Editing a minibinder against a HEPN domain-containing protein

The target was a HEPN domain-containing protein from Alphaproteobacteria.

Target sequence: MDLPVYSGEGVAPADVMRLAAEYHEAAELLHKQRRKGEPISLAPCRFVALHAIELYLNAFLLMKGVDHKALRALQHNLADRAQRAQETSLVLRQGTLSHLMDRSSREYLITRYSPELPATLPQLTRLMATLKDLATKVSATAANTKQTRGRQPF

Starting binder sequence: NNDDEDSELQMDILFFLFDIMDEIKEIGSAENKGEIDEILDEIMRFVREKFPDDEDFIEAVEDIIEEIRRLLNQ

Structure prediction before any mutation:
């Protein structure tokens, strides 16, 4: 029996944050157990990390009032998500922003489809640092939104 | 809070190293190799002294410094 609700409609930003955190934790585990010298073995970690980044950006944009249809229209474009997040006051380290704007599309494509090219990607440690910076900043926004909402109707 | 400040300092260190790496790739020159090598040595000493029990962070810094040195020798 199909529900009348579109897939993902009604999912709260906090639930997206929880899902992002689960993928983030999985990426950290894969990073810890990485096999240096085997670039293709890093692809699952990269994919999971990139998906966590997408989910953190989705959570932020939902907190800012972007609806689920608009998020689906962005597909997997992390640069567009980061641009929109910046326009709605997400403040990232410049290195994080440039990573998302300039490098993330190629990383996502290669990780999914091109097993012979992973050696040409930025170091995995750099991707993990981008993920951590984003996670920290989105989490801080969630805390501030909750504090503001709970204070006054003003 | 020392923990929040330590975490921010760790991120500052990593992103500083990423900036160095990007600059070397853009210029393609080893003209400042000696100065860069000294800075990397100072960073590695600082990291080991300040965060001696953070093995994951030490390894992350070591990995990035190794990549920077590899680029310097191209």
């Amino acid at each position: 029996m199909d529900l009348p609700v579109y897939s993902g409609e009604g999912v709260a930003p906090a639930d997206v944050m929880r899902l992002a955190a689960e993928y983030h934790e999985a990426a950290e585990l894969l990073h810890k157990q990485r096999r240096k010298g085997e670039p293709i073995s890093l692809a699952p970690c990269r994919f999971v990390a990139l998906h966590a980044i997408e989910l953190y950006l989705n959570a932020f944009l939902l907190m800012k009032g972007v609806d689920h249809k608009a998020l689906r229209a962005l597909q997997h474009n992390l640069a567009d998500r980061a641009q929109r997040a910046q326009e709605t006051s997400l403040v990232l380290r410049q290195g994080t922003l440039s990573h998302l704007m300039d490098r993330s599309s190629r990383e996502y494509l290669i990780t999914r489809y091109s097993p012979e090219l992973p050696a040409t990607l930025p170091q995995l440690t750099r991707l993990m640092a981008t993920l951590k910076d984003l996670a920290t900043k989105v989490s801080a926004t969630a805390a501030n939104t909750k504090q503001t909402r709970g204070r006054q109707p003003f | 809070n020392n923990d929040d400040e330590d975490s921010e300092l760790q991120m500052d260190i990593l992103f500083f190293l990423f900036d160095i790496m990007d600059e070397i790739k853009e210029i393609g020159s080893a003209e400042n190799k000696g100065e860069i090598d000294e800075i990397l040595d100072e960073i590695m000493r600082f990291v080991r002294e300040k965060f001696p029990d953070d093995e994951d962070f030490i390894e992350a810094v070591e990995d990035i410094i190794e990549e920077i040195r590899r680029l310097l020798n191209q």

Structures and binding changes alike were predicted by computer, not measured at the bench.

1. With L14K/F18Y, predicted binding was far weaker than for the starting binder, the first reference. In binder helix 1, Phe18 had rested against target Arg126 and Ala129, while Leu14 grazed Ala129. The new design could not be placed reliably on the target. A charge or hydroxyl may have been costly to bury beside that small nonpolar residue.

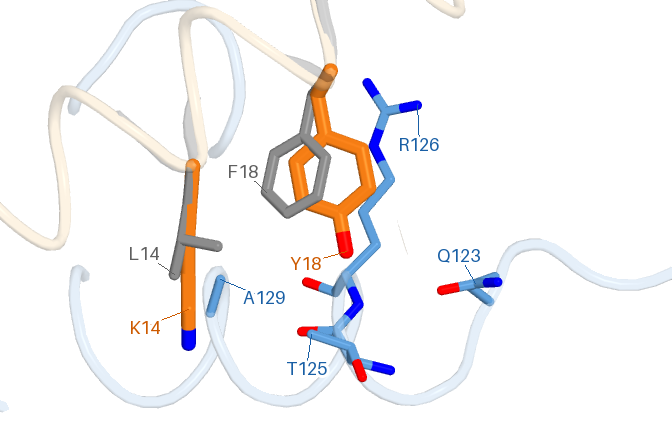
L14K/F18Y overlaid on the reference pose, with old side chains in gray, new ones in orange, and target Gln123, Thr125, Arg126 and Ala129 in blue. These views use one predicted model apiece and draw its polar contacts as dashes; the description keeps to bonds found in a majority of the models.

2. F15V/E67V was predicted to be very harmful. Binder Phe15 had covered target Arg93, Gly95, Thr96 and Ala129, whereas Glu67, in helix 3, only brushed target Gln123. No dependable binding mode emerged. The likelier cause was the loss of the ring, since valine is too short to span the same patch.

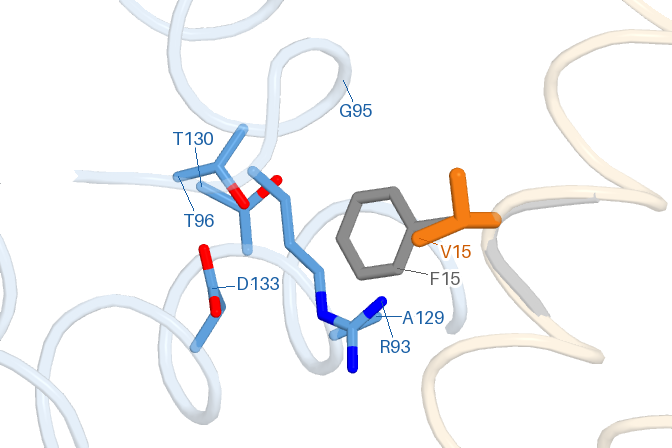
F15V overlaid on the reference pose near target Arg93, Gly95, Thr96 and Ala129.

3. F15H/F18Q/I64Q greatly underperformed the reference in silico. The binder's Phe15 and Phe18 had both met target Ala129, and its Ile64 had leaned on target Gln123. With all three made polar, the arrangement of the complex became uncertain, plausibly because too little hydrophobic surface remained.

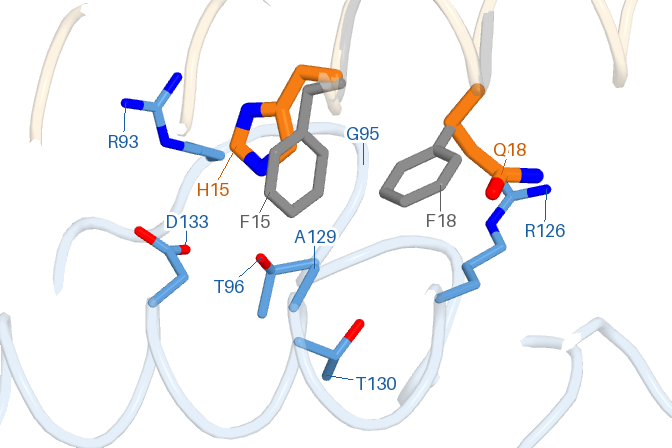
F15H/F18Q superimposed on the reference pose beside target Arg93, Thr96, Arg126 and Ala129.

4. D22Y/D56E sharply reduced predicted binding. Binder Asp22 had formed salt bridges with target Arg103 and Arg126, and binder Asp56 with target Lys32. Tyrosine removed a charge and added bulk, while glutamate only lengthened an acid, but there was no reliable complex to show which mattered.

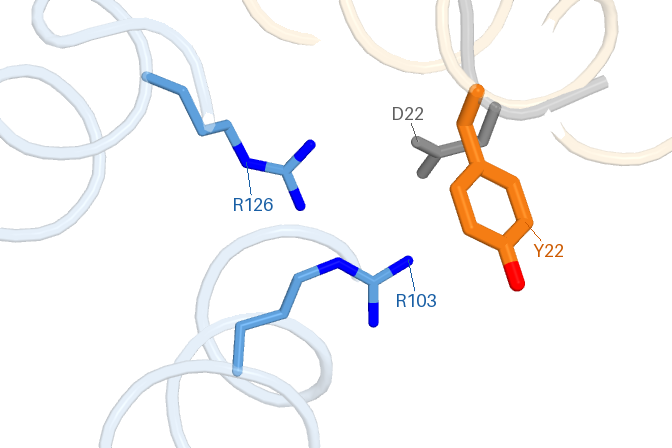
D22Y beside target Arg103 and Arg126.

5. Predicted binding improved with E59M/A60N, and this design became the reference. In binder helix 3, Met59 traded the glutamate's salt bridges to target Arg34 and Lys36 for packing against Arg34. Where Ala60 had scarcely reached target Thr125, Asn60 lay against it and hydrogen-bonded to Arg34. The closer fit may have outweighed the lost charge pairs and a lost backbone hydrogen bond between binder Asp63 and target Gln123.

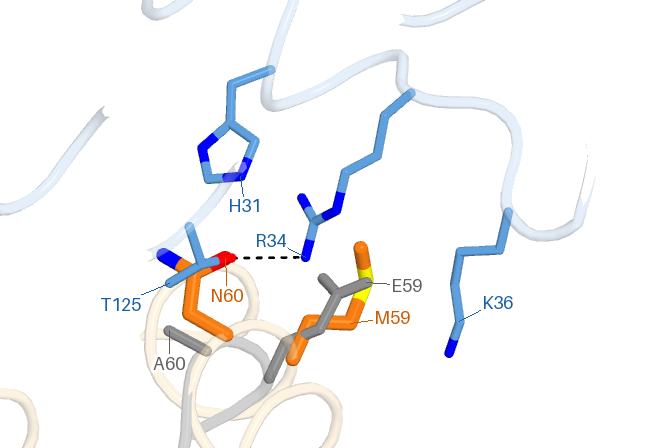
E59M/A60N with target His31, Arg34, Lys36 and Thr125.

6. M11I/D22N/D63S was expected to hurt considerably. Binder Met11 had contacted target Ala129, Lys132 and Asp133; isoleucine met Arg93 and Lys132. Asn22 lost the salt bridge to target Arg126, and Ser63 exchanged those to target Arg34 and Lys36 for contact with Leu121 and Pro122. Binder Phe18 also slipped off Ala129. Removing acids that faced basic residues probably contributed, as might the branched isoleucine.

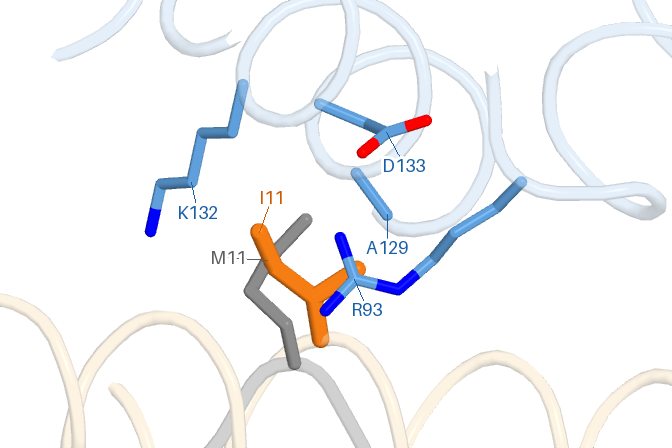
M11I among target Arg93, Ala129, Lys132 and Asp133.

7. D3E/M11L gave stronger predicted binding, and both edits were carried forward. Binder Leu11 kept the methionine's contacts with target Ala129, Lys132 and Asp133 and added Arg93. Binder position 3 made no lasting contact before or after, so leucine, which suits helices well, was the likelier contributor, although it was not tested alone.

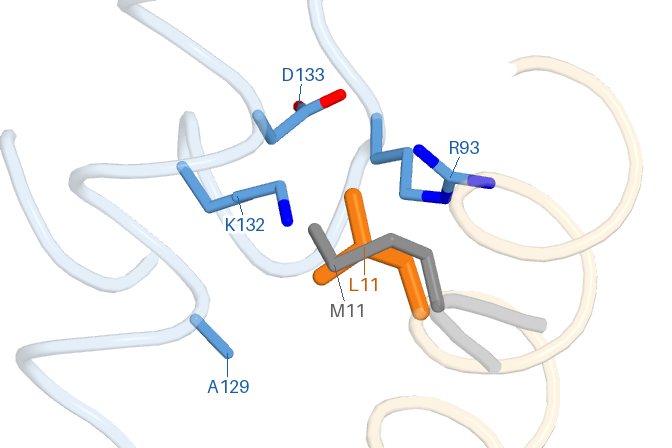
M11L among target Arg93, Ala129, Lys132 and Asp133.

8. For L11D/D56E/N60T, predicted binding was much reduced, and no trustworthy pose was found. The edits put at risk binder Leu11's packing, Asp56's salt bridge to target Lys32 and Asn60's hydrogen bond to target Arg34. Asp11 was a natural suspect, as it placed a short acid near target Asp133.

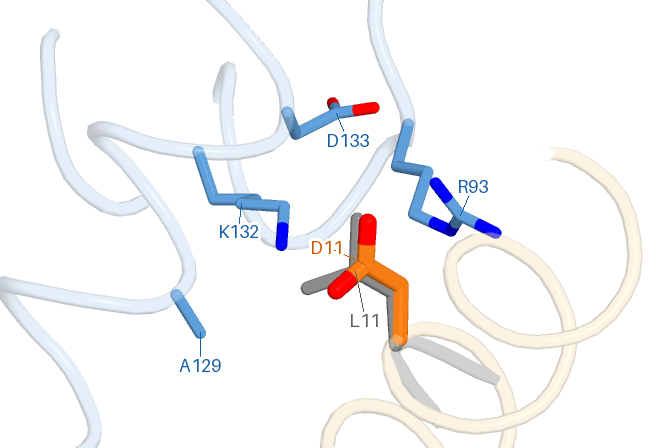
L11D overlaid on the reference pose near target Arg93, Ala129, Lys132 and Asp133.

9. E8D/F18P was predicted to be strongly harmful. Binder Asp8 retained the salt bridge to target Arg93 but not the backbone hydrogen bond. Pro18 touched target Gln123 and Arg126 without reaching Ala129, and Arg126 switched its salt bridge from binder Asp22 to Asp19. Besides removing an aromatic ring, proline may have distorted helix 1, since it lacks a backbone amide hydrogen.

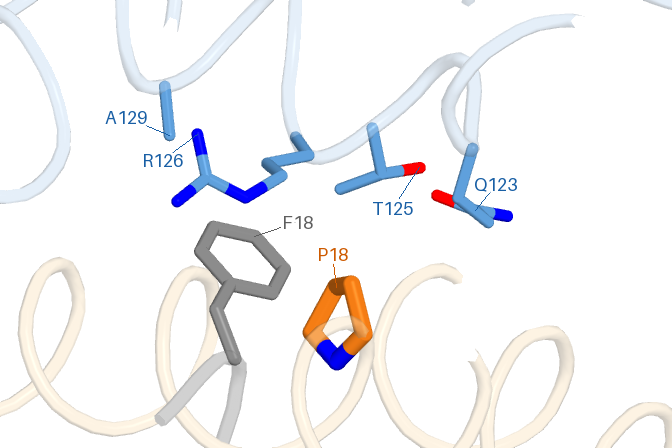
F18P beside target Gln123, Thr125, Arg126 and Ala129.

10. D56L/N60M/I64V outperformed the reference in silico and replaced it. Binder Leu56 gave up the salt bridge to target Lys32 but lay across Glu28, His31 and Lys32. Met60 lost the hydrogen bond to target Arg34 and nestled among His31, Thr125, Met128 and Ala129, while Val64 kept Thr125 but left Gln123. Binder Glu8 and Gln10 also gained polar links to target Lys137 and Lys132, respectively. Broader nonpolar packing seemed to be worth more than the polar contacts it displaced.

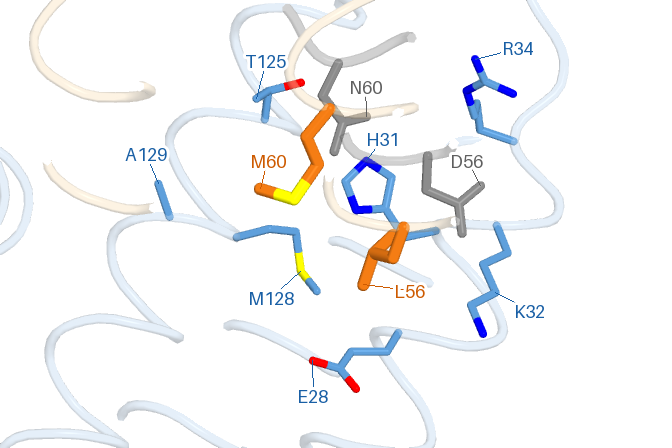
D56L/N60M with target Glu28, His31, Lys32, Thr125, Met128 and Ala129.

11. S7V/L56Y left predicted binding essentially unchanged, so the reference stayed. Binder Tyr56 kept the leucine's partners and added a hydrogen bond to target His31. Val7 pressed on target Lys132, which serine had only skimmed, but binder Gln10 lost its hold on that lysine. Gains and losses may have cancelled.

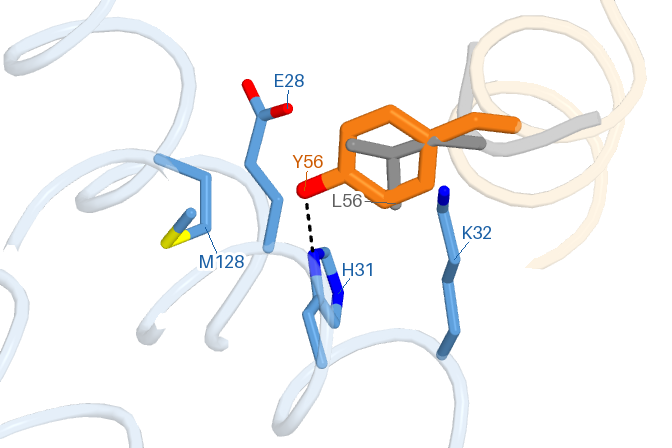
L56Y beside target Glu28, His31, Lys32 and Met128.

12. Predicted binding was weaker with D22Q/L56S. Binder Gln22 made no steady contact in place of the salt bridge to target Arg126, and Ser56 reached target Glu28 but no longer His31 or Lys32. A new salt bridge from binder Glu55 to Lys32 apparently did not compensate.

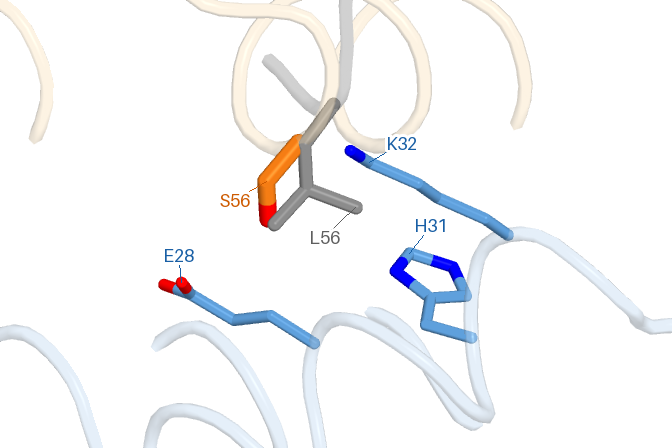
L56S beside target Glu28, His31 and Lys32.

13. D12E/M59E underperformed in silico. Binder Glu12 lost the aspartate's salt bridge to target Arg93 despite having the same charge, suggesting that length mattered. Glu59 paired with target Arg34 but gave up the methionine's packing on His31, Lys32 and Arg34. Either loss could have explained the result.

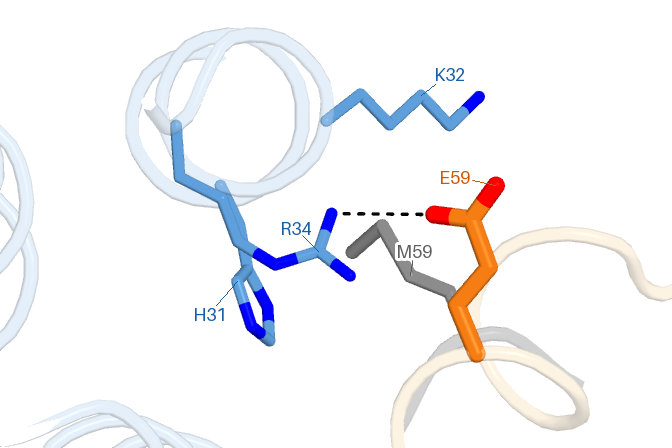
M59E with target His31, Lys32 and Arg34.

14. A30Q/N32L/E66D was predicted to be harmless but no real gain, and was not kept. Binder loop positions 30 and 32 had no persistent target contact in either design, and Asp66 preserved the glutamate's salt bridge to target Lys36.

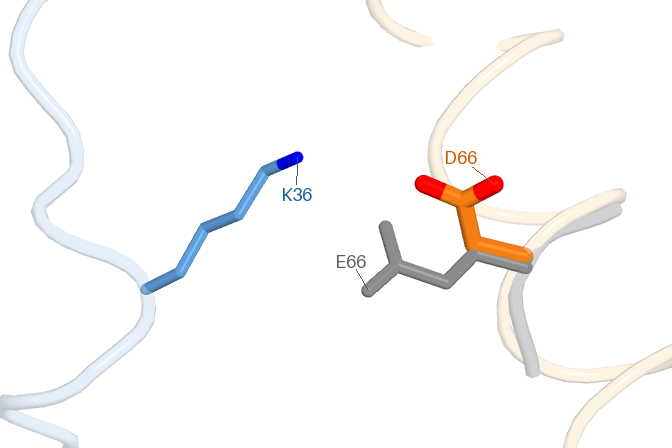
E66D next to target Lys36.

15. With E8K/L56F/D63R, predicted binding became far weaker. Binder Glu8 had paired with target Arg93 and Lys137, and Asp63 with target Arg34; the replacements set positive charges beside both arginines. Phe56 gained target Met128 but lost Lys32, and binder Met59 came away from Lys32 and Arg34. Repulsion was the likeliest cause, given that an aromatic residue at 56 had been tolerated in design 11.

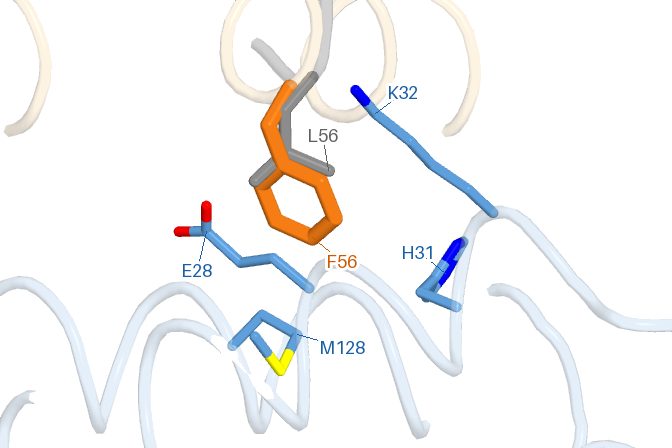
L56F beside target Glu28, His31, Lys32 and Met128.

16. M59Y/M60L was expected to hurt badly. Binder Tyr59 held target Lys32 but lost His31 and Arg34, while Leu60 no longer reached target Ala129. New polar contacts from binder Glu55 and Asp63 did not rescue the design. Flexible, unbranched methionines may have followed this surface better than a ring or a shorter, branched chain.

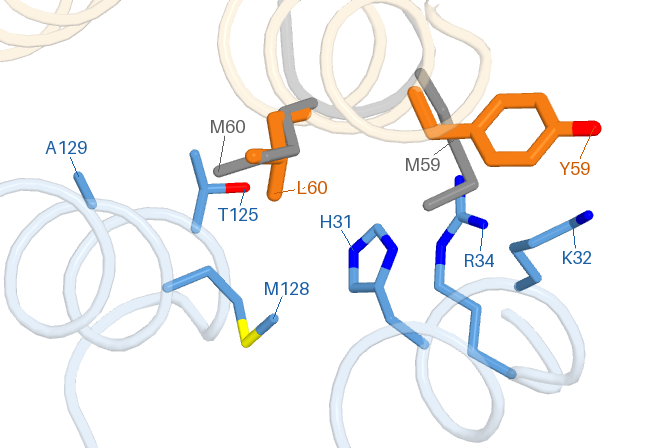
M59Y/M60L with target His31, Lys32, Arg34, Thr125, Met128 and Ala129.

17. S7D/L11W greatly reduced predicted binding. Binder Asp7, like the serine, hardly met target Lys132, and Trp11 kept the leucine's target partners, Arg93, Lys132 and Asp133, so direct contacts explained little. Nearby, binder Glu8 lost its salt bridge to target Lys137 and Gln10 its packing on Lys132, perhaps through crowding by the larger ring.

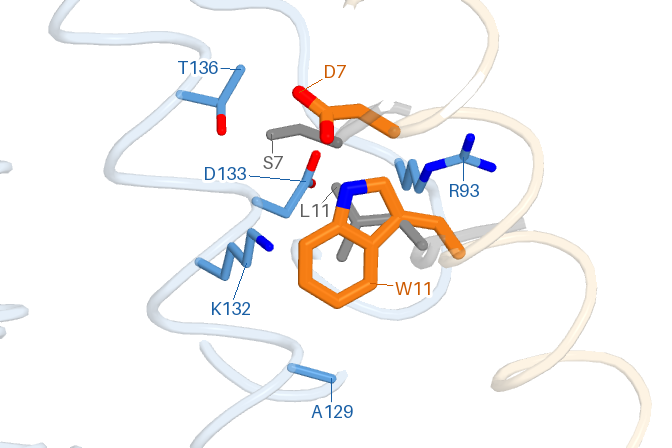
S7D/L11W among target Arg93, Ala129, Lys132, Asp133 and Thr136.

Design 10 was the best overall. It differed from the starting binder by D3E/M11L/D56L/E59M/A60M/I64V, and its predicted binding was far stronger, with a confidently modelled interface.

Final binder sequence: NNEDEDSELQLDILFFLFDIMDEIKEIGSAENKGEIDEILDEIMRFVREKFPDDELFIMMVEDVIEEIRRLLNQ

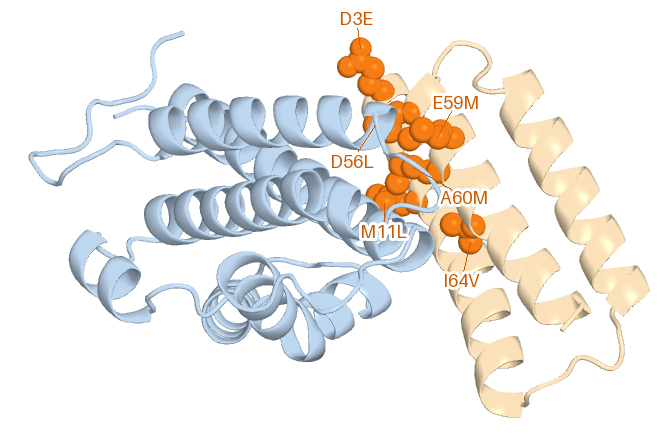
The whole final complex, with the target in pale blue, the binder in pale orange and side chains that differ from the start as orange spheres.

Against this target, the predictions favored a hydrophobic face on binder helices 1 and 3, edged with acids, although edits always came in groups and individual preferences remain inferences. On helix 1, they favored Phe15 against target Arg93, Gly95 and Ala129, Phe18 against Thr125, Arg126 and Ala129, and a medium-sized Leu11 against Arg93, Lys132 and Asp133. On helix 3, they favored leucine at 56, with tyrosine tolerated, over target Glu28, His31 and Lys32. Flexible methionines suited 59, along target His31, Lys32 and Arg34, and 60, among His31, Thr125, Met128 and Ala129, with Val64 also on Thr125.

Around that face, the predictions favored binder Glu8 and Asp12 near target Arg93, Asp22 near Arg126, Asp63 near Arg34, and either acid at 66 near Lys36. They disfavored designs that neutralized or reversed these charges, made the phenylalanines smaller or more polar, put proline in helix 1, placed an acidic, beta-branched or very bulky residue at 11, or replaced the methionines at 59 and 60.